# Nanobody design against a LytTR family transcriptional regulator

The target is a LytTR family transcriptional regulator from Eubacteriales, possibly a single domain of it.

Target sequence: MKVNIELSNEYIEPEILIRTDKVTDEVKRLVALLDSASKPIIVKKDDGKIIIKPDEIYLLRVEAEGLAIYLESDRYLSKDSLKSFEERLSKNFIRISKQVIINAEKLKRVEAGFSGNLTVFLGNSLKDYVTRNYITDLKNYLGI

Starting nanobody, numbered sequentially along the chain: EVQLVESGGGLVQAGGSLRLSCVASGIDVSSSRLAWYRQPPGNERDWVATILGELKLYADSVKGRFTVSRDNAKNTLYLQMNSLEPEDTATYYCWDIDNKIWGQGTLVTVSS

All structures and outcomes here come from computational prediction, and none has been measured in an experiment.

## Step 1: A35D, T50D, L52V, L57K

Predicted affinity decreases sharply with A35D, T50D, L52V and L57K together. In the starting design, the first baseline, the binder's A35 grazes target G143 and T50 hydrogen-bonds to the backbone of target L142. Binder L52 rests against target Y141 and L142, and L57 against target V110 and L142. The variant cannot be placed reliably. Bringing charges to this largely nonpolar patch is a plausible cause, though no single substitution can be blamed.

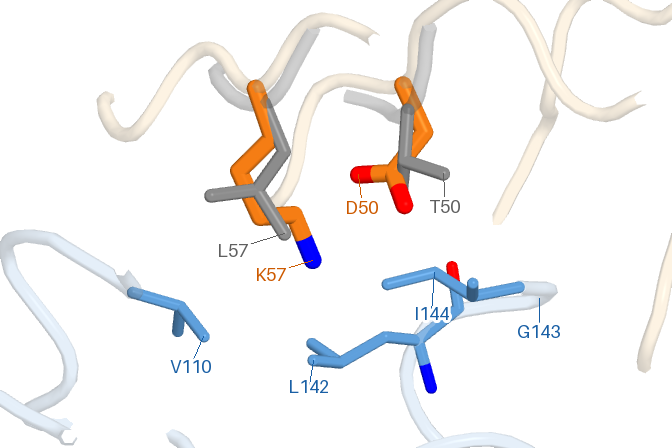
L57K and T50D overlaid on the baseline pose near target V110, L142, G143 and I144, with old side chains gray, new ones orange and target residues blue. Here and below, any dashes link polar atoms that lie close in one sampled model; the text goes by what most predictions agree on, which may be fewer bonds.

## Step 2: R33H, L55M

The pair R33H and L55M is predicted to be severely damaging. The binder's R33, in CDR1, lies against target Y141 and hydrogen-bonds to its backbone, while L55, in CDR2, contacts target L107 and K108. Histidine lacks arginine's reach, and methionine is more flexible than leucine. Either could matter, but the modelled complex is too uncertain to show new contacts.

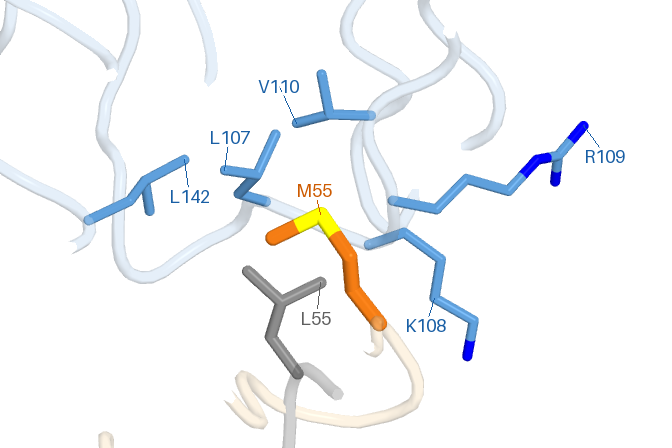
L55M beside target L107, K108, R109, V110 and L142.

## Step 3: R33M

R33M alone brings a large decrease in predicted affinity, and no dependable binding arrangement emerges. Methionine keeps much of arginine's length but cannot donate a side-chain hydrogen bond to the backbone of target Y141. This suggests that the position needs the charged, hydrogen-bonding tip as well as the long stem.

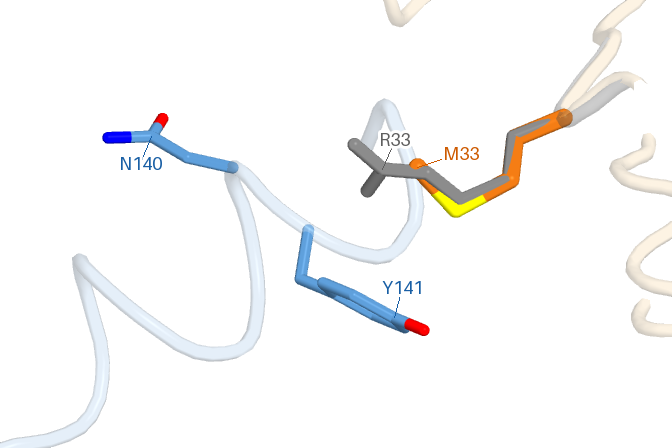
R33M overlaid on the baseline pose near target N140 and Y141.

## Step 4: T50V

T50V, in CDR2, is predicted to be highly damaging, with the binder's placement left uncertain. Valine has almost the same shape as threonine, with a methyl in place of the hydroxyl. The likely cost is therefore the hydrogen bond to the backbone of target L142.

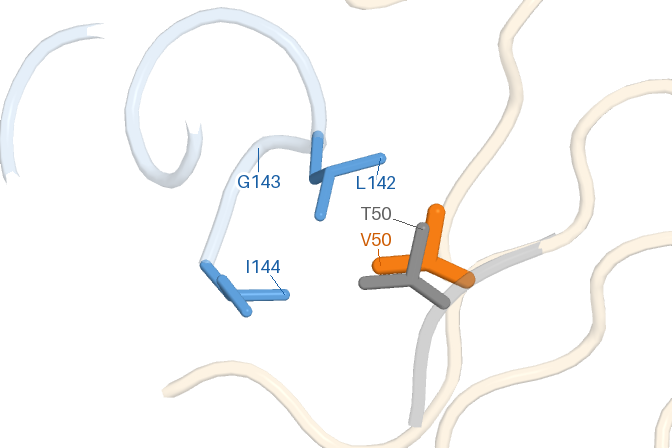
T50V beside target L142, G143 and I144.

## Step 5: L52Y, D98T

Together, L52Y and D98T are predicted to be advantageous, and the variant becomes the baseline. Where the binder's L52 touched target Y141 and L142, Y52 lies against A104, E105 and Y141 and hydrogen-bonds to Y141. Binder L55 and I97 also pick up contact with target L142.

Tyrosine's ring and hydroxyl appear well suited to spanning these two helical stretches of the target. Position 98, in CDR3, has no lasting target contact before or after, so Y52 is the likelier contributor, although it is not tested alone.

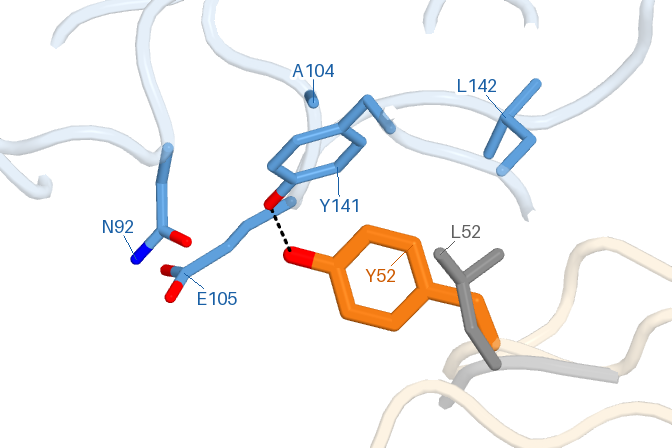
L52Y among target N92, A104, E105, Y141 and L142.

## Step 6: L55R, I97V

With L55R and I97V, predicted affinity decreases steeply. The binder's L55 had been nestled against target L107, R109 and L142, whereas R55 hydrogen-bonds to the backbone of E105 and L107. In CDR3, V97 keeps the contacts of I97 with target L142 and G143.

The binder shifts, losing the hydrogen bond from its Y52 to target Y141 and the contact of its L57 with target V110. The new polar bonds seem a poor exchange for the packing lost.

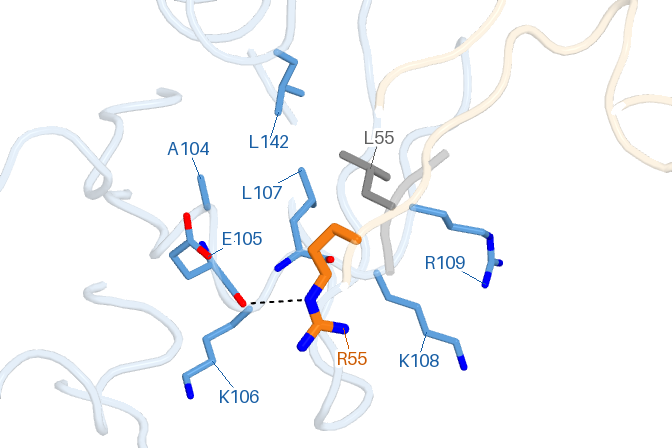
L55R near target E105, L107, R109 and L142.

## Step 7: G53V

Predicted affinity increases with G53V, which is carried into the baseline. The binder's G53, in CDR2, has no persistent target contact, and V53 only brushes target E105. Nearby, binder L55 gains contact with target V110. Valine restricts the backbone more than glycine does, so it may help by settling the loop in a useful shape.

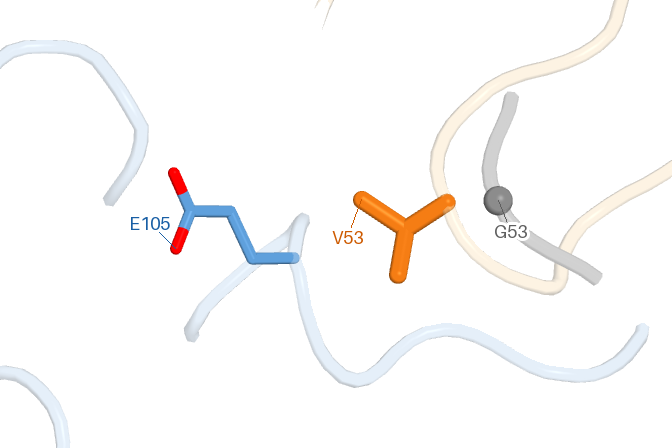
G53V next to target E105.

## Step 8: T50M, I97Y

Combining T50M and I97Y is predicted to be very damaging. Binder M50 touches target L142 but loses threonine's hydrogen bond to its backbone. Y97 keeps contact with target G143 and gives up L142.

Elsewhere, the binder's framework residue Y37 loses its hydrogen bond to the backbone of target G143, and L57 trades target V110 for I144. The bulkier side chains probably disturb the fit around the target's C-terminus.

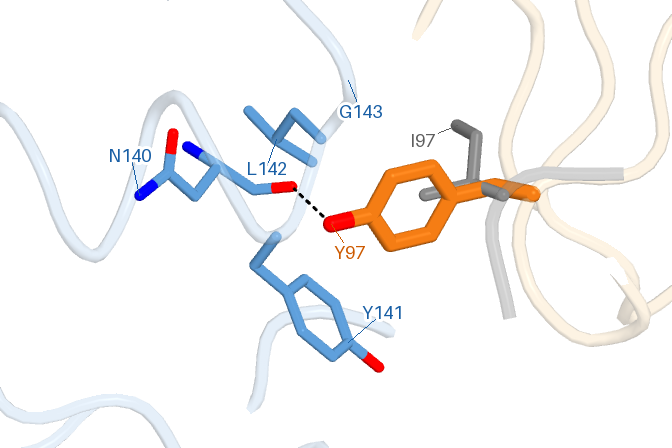
I97Y beside target N140, Y141, L142 and G143.

## Step 9: R33D, L55R

R33D with L55R produces a large decrease in predicted affinity. The binder adopts a different pose, in which D33 has left target Y141 and only skims K127. Binder R55 abandons target L107, R109, V110 and L142, instead touching N124 and hydrogen-bonding to S73 and the backbone of E72. With a charge reversed at 33 and another introduced at 55, the original site apparently no longer holds the binder.

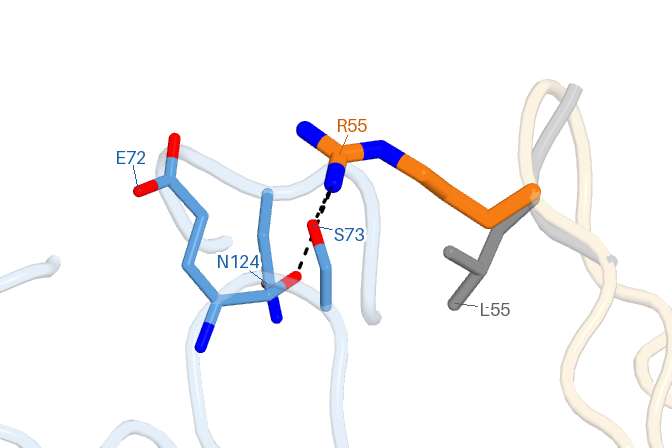
L55R near target E72, S73 and N124, with the baseline binder overlaid on the new pose.

## Step 10: R33A, L55F

R33A and L55F are predicted to be strongly damaging as a pair, and the binder finds no convincing position. Alanine cannot reproduce the hydrogen bond or packing of R33 with target Y141. Phenylalanine preserves the nonpolar character of L55 but is larger and flatter. Since replacing R33 alone is costly in step 3, this result says little about phenylalanine itself.

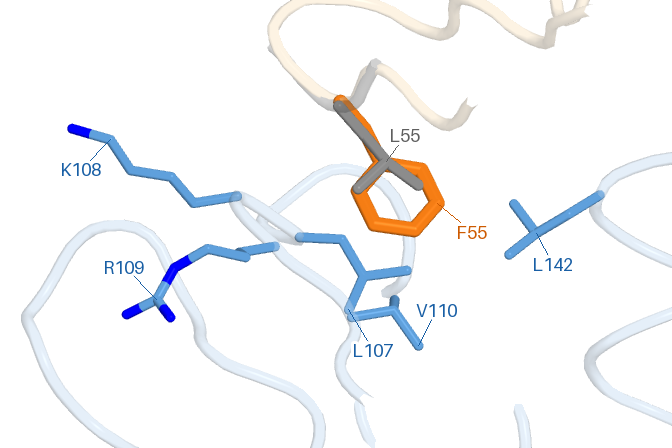
L55F overlaid on the baseline pose near target L107, K108, R109, V110 and L142.

## Step 11: L55H

On its own, L55H causes a steep decrease in predicted affinity and leaves the complex poorly defined. The binder's L55 sits where target L107, the strand residues R109 and V110, and the helical L142 come together. A flat, polar imidazole is probably a poor match for a space that branched, nonpolar leucine fills.

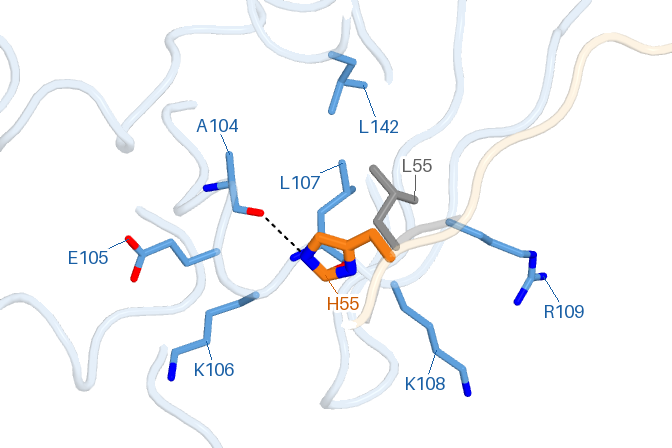
L55H near target L107, K108, R109 and L142.

## Step 12: D28T, S30R, K56R, K100N

The set D28T, S30R, K56R and K100N is predicted to be advantageous and joins the baseline. Binder positions 28 and 30 lie in CDR1, 56 in CDR2 and 100 in CDR3, and none holds a stable target contact before or after. Binder T50 now nestles against target L142 in addition to hydrogen-bonding to it. Loop shape or overall charge could be involved, but the contacts do not reveal which substitution helps or why.

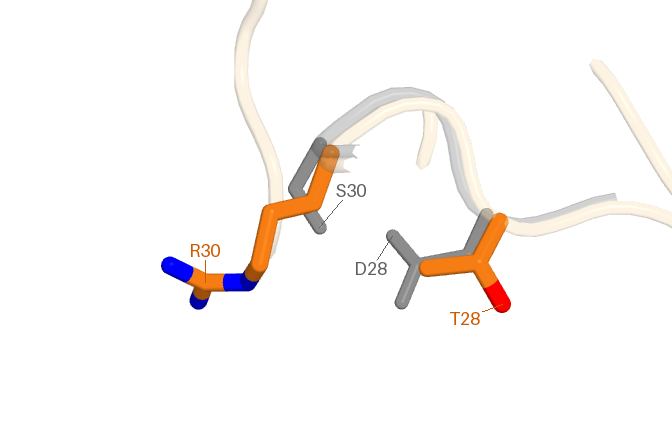
D28T and S30R, with no target residue close enough to be drawn.

## Step 13: T28S, Y52H

Predicted affinity decreases with T28S and Y52H. Binder position 28 stays clear of the target. H52 retains tyrosine's contacts with target E105 and Y141, including the hydrogen bond to Y141, but no longer reaches A104. The smaller ring may account for the loss, although an indirect effect of T28S cannot be excluded.

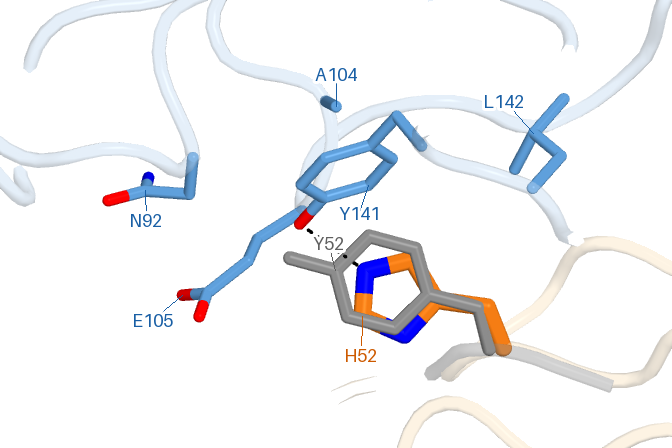
Y52H among target N92, A104, E105, Y141 and L142.

## Step 14: T50I, Y52D, L55Y, I97A

Taken together, T50I, Y52D, L55Y and I97A are predicted to be heavily damaging, and no trustworthy arrangement results. The binder loses the hydroxyl that bonds to target L142, the ring that spans A104, E105 and Y141, and most of the side chain that meets L142 and G143. Position 55 also becomes bulkier and more polar. These effects cannot be separated.

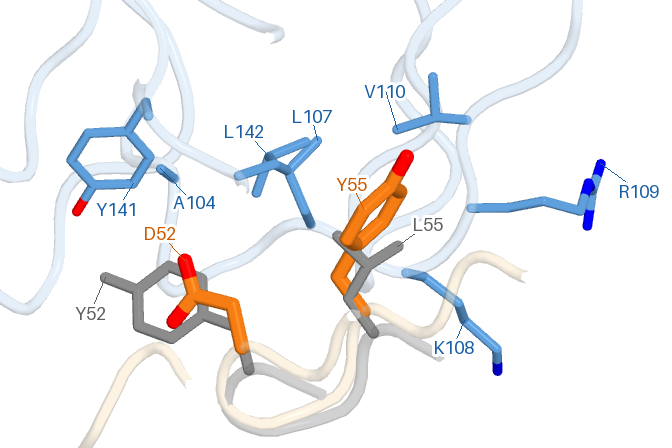
L55Y and Y52D overlaid on the baseline pose near target A104, L107, R109, V110, Y141 and L142.

## Step 15: L55S, L57I

L55S and L57I lead to a large decrease in predicted affinity. Binder S55 touches target L107 and hydrogen-bonds to its backbone, including through its own main chain, but lacks leucine's contacts with R109, V110 and L142. Binder I57 keeps target V110 and adds L142. As in step 6, extra hydrogen bonds at 55 do not seem to make up for lost nonpolar packing.

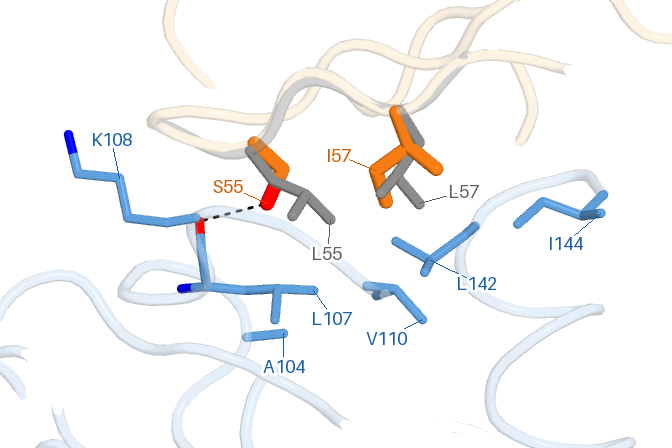
L55S and L57I near target L107, K108, V110 and L142, with the baseline binder overlaid on the new pose.

## Step 16: R33I, Y52L, L55M, W95Q

The combination of R33I, Y52L, L55M and W95Q is predicted to be severely damaging. The binder docks differently, with I33 against target K139 instead of Y141. Binder L52 meets only target L142, and M55 only L107. In CDR3, W95 had rested on target G143, while Q95 just grazes A112. Losing the hydrogen bonds to target Y141 along with large aromatic surfaces plausibly frees the binder to move.

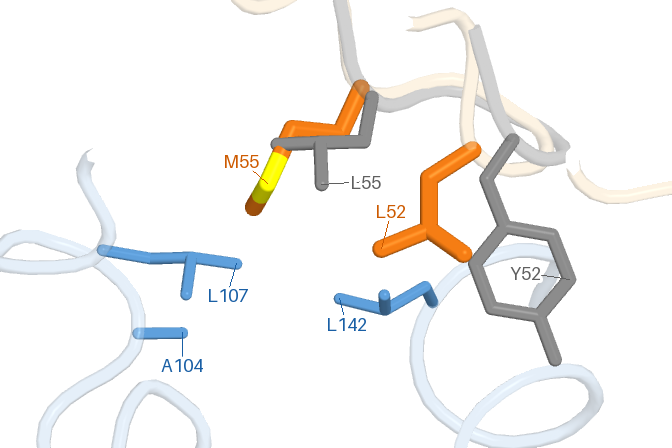
Y52L and L55M near target A104, L107 and L142, with the baseline binder overlaid on the new pose.

## Step 17: T50V, Y52L

Predicted affinity decreases greatly with T50V and Y52L. Binder V50 loses the backbone hydrogen bond to target L142 and makes only glancing contact with L142 and I144. L52 touches target Y141 and L142, but loses A104, E105 and the hydrogen bond to Y141. Binder V53 also parts from target E105, and I97 from L142. Both substitutions remove a hydroxyl, and nonpolar contact alone appears insufficient here.

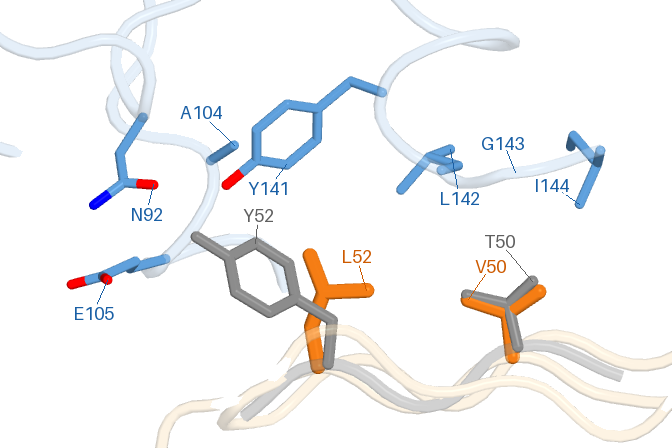
Y52L and T50V near target A104, E105, Y141, L142, G143 and I144.

## Step 18: R33H, T50G, Y52D, W95Y

R33H, T50G, Y52D and W95Y are jointly predicted to be highly damaging, and the binder's position cannot be resolved. They replace the side chains that hydrogen-bond to target Y141 and L142 and shrink the ring beside G143. Aspartate at 52 might also repel target E105. The outcome agrees with earlier steps but says little about W95Y itself.

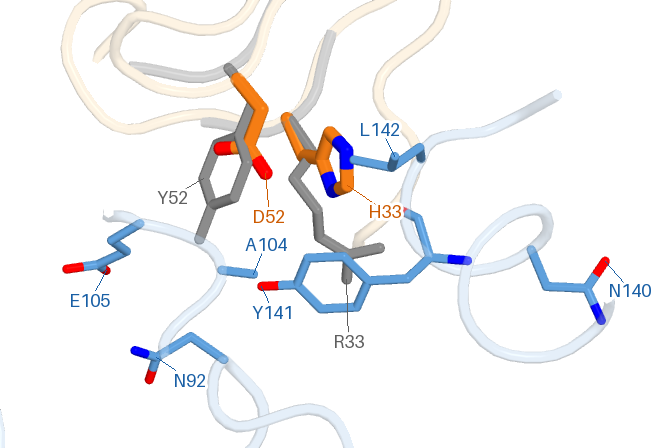
Y52D and R33H overlaid on the baseline pose near target A104, E105, N140, Y141 and L142.

## Final design

The best design is the baseline from step 12, carrying D28T, S30R, L52Y, G53V, K56R, D98T and K100N. Its predicted affinity is far higher than that of the start, and its interface is modelled with confidence.

Final sequence: EVQLVESGGGLVQAGGSLRLSCVASGITVRSSRLAWYRQPPGNERDWVATIYVELRLYADSVKGRFTVSRDNAKNTLYLQMNSLEPEDTATYYCWDITNNIWGQGTLVTVSS

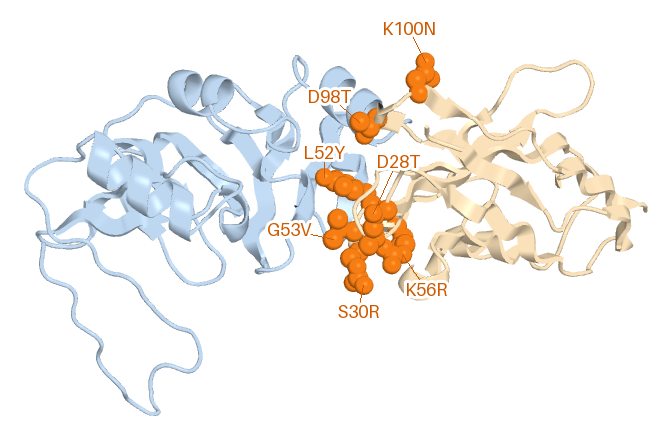
The final complex, with the target pale blue, the binder pale orange and side chains that differ from the start as orange spheres.

## What this target wants from a binder

The predictions favor a binder that hydrogen-bonds to the backbone near the target's C-terminus, through R33 to target Y141, T50 to L142 and Y37 to G143. Single substitutions support arginine's polar tip at 33 and threonine's hydroxyl at 50.

Around these bonds, the favored design has close nonpolar packing. Binder L55 fits among target L107, R109, V110 and L142, and L57 meets V110. W95 and I97 cover target G143, with I97 also reaching L142, while framework W47 meets I144. Tyrosine is the preferred residue among those tried at 52, spanning target A104, E105 and Y141 and hydrogen-bonding to Y141. Valine is favored over glycine at 53.

The predictions argue against removing the hydrogen-bonding groups at 33 and 50, shrinking Y52, or putting a polar or charged side chain at 55, even one that forms new hydrogen bonds. Loop positions outside the interface appear to offer more room for change.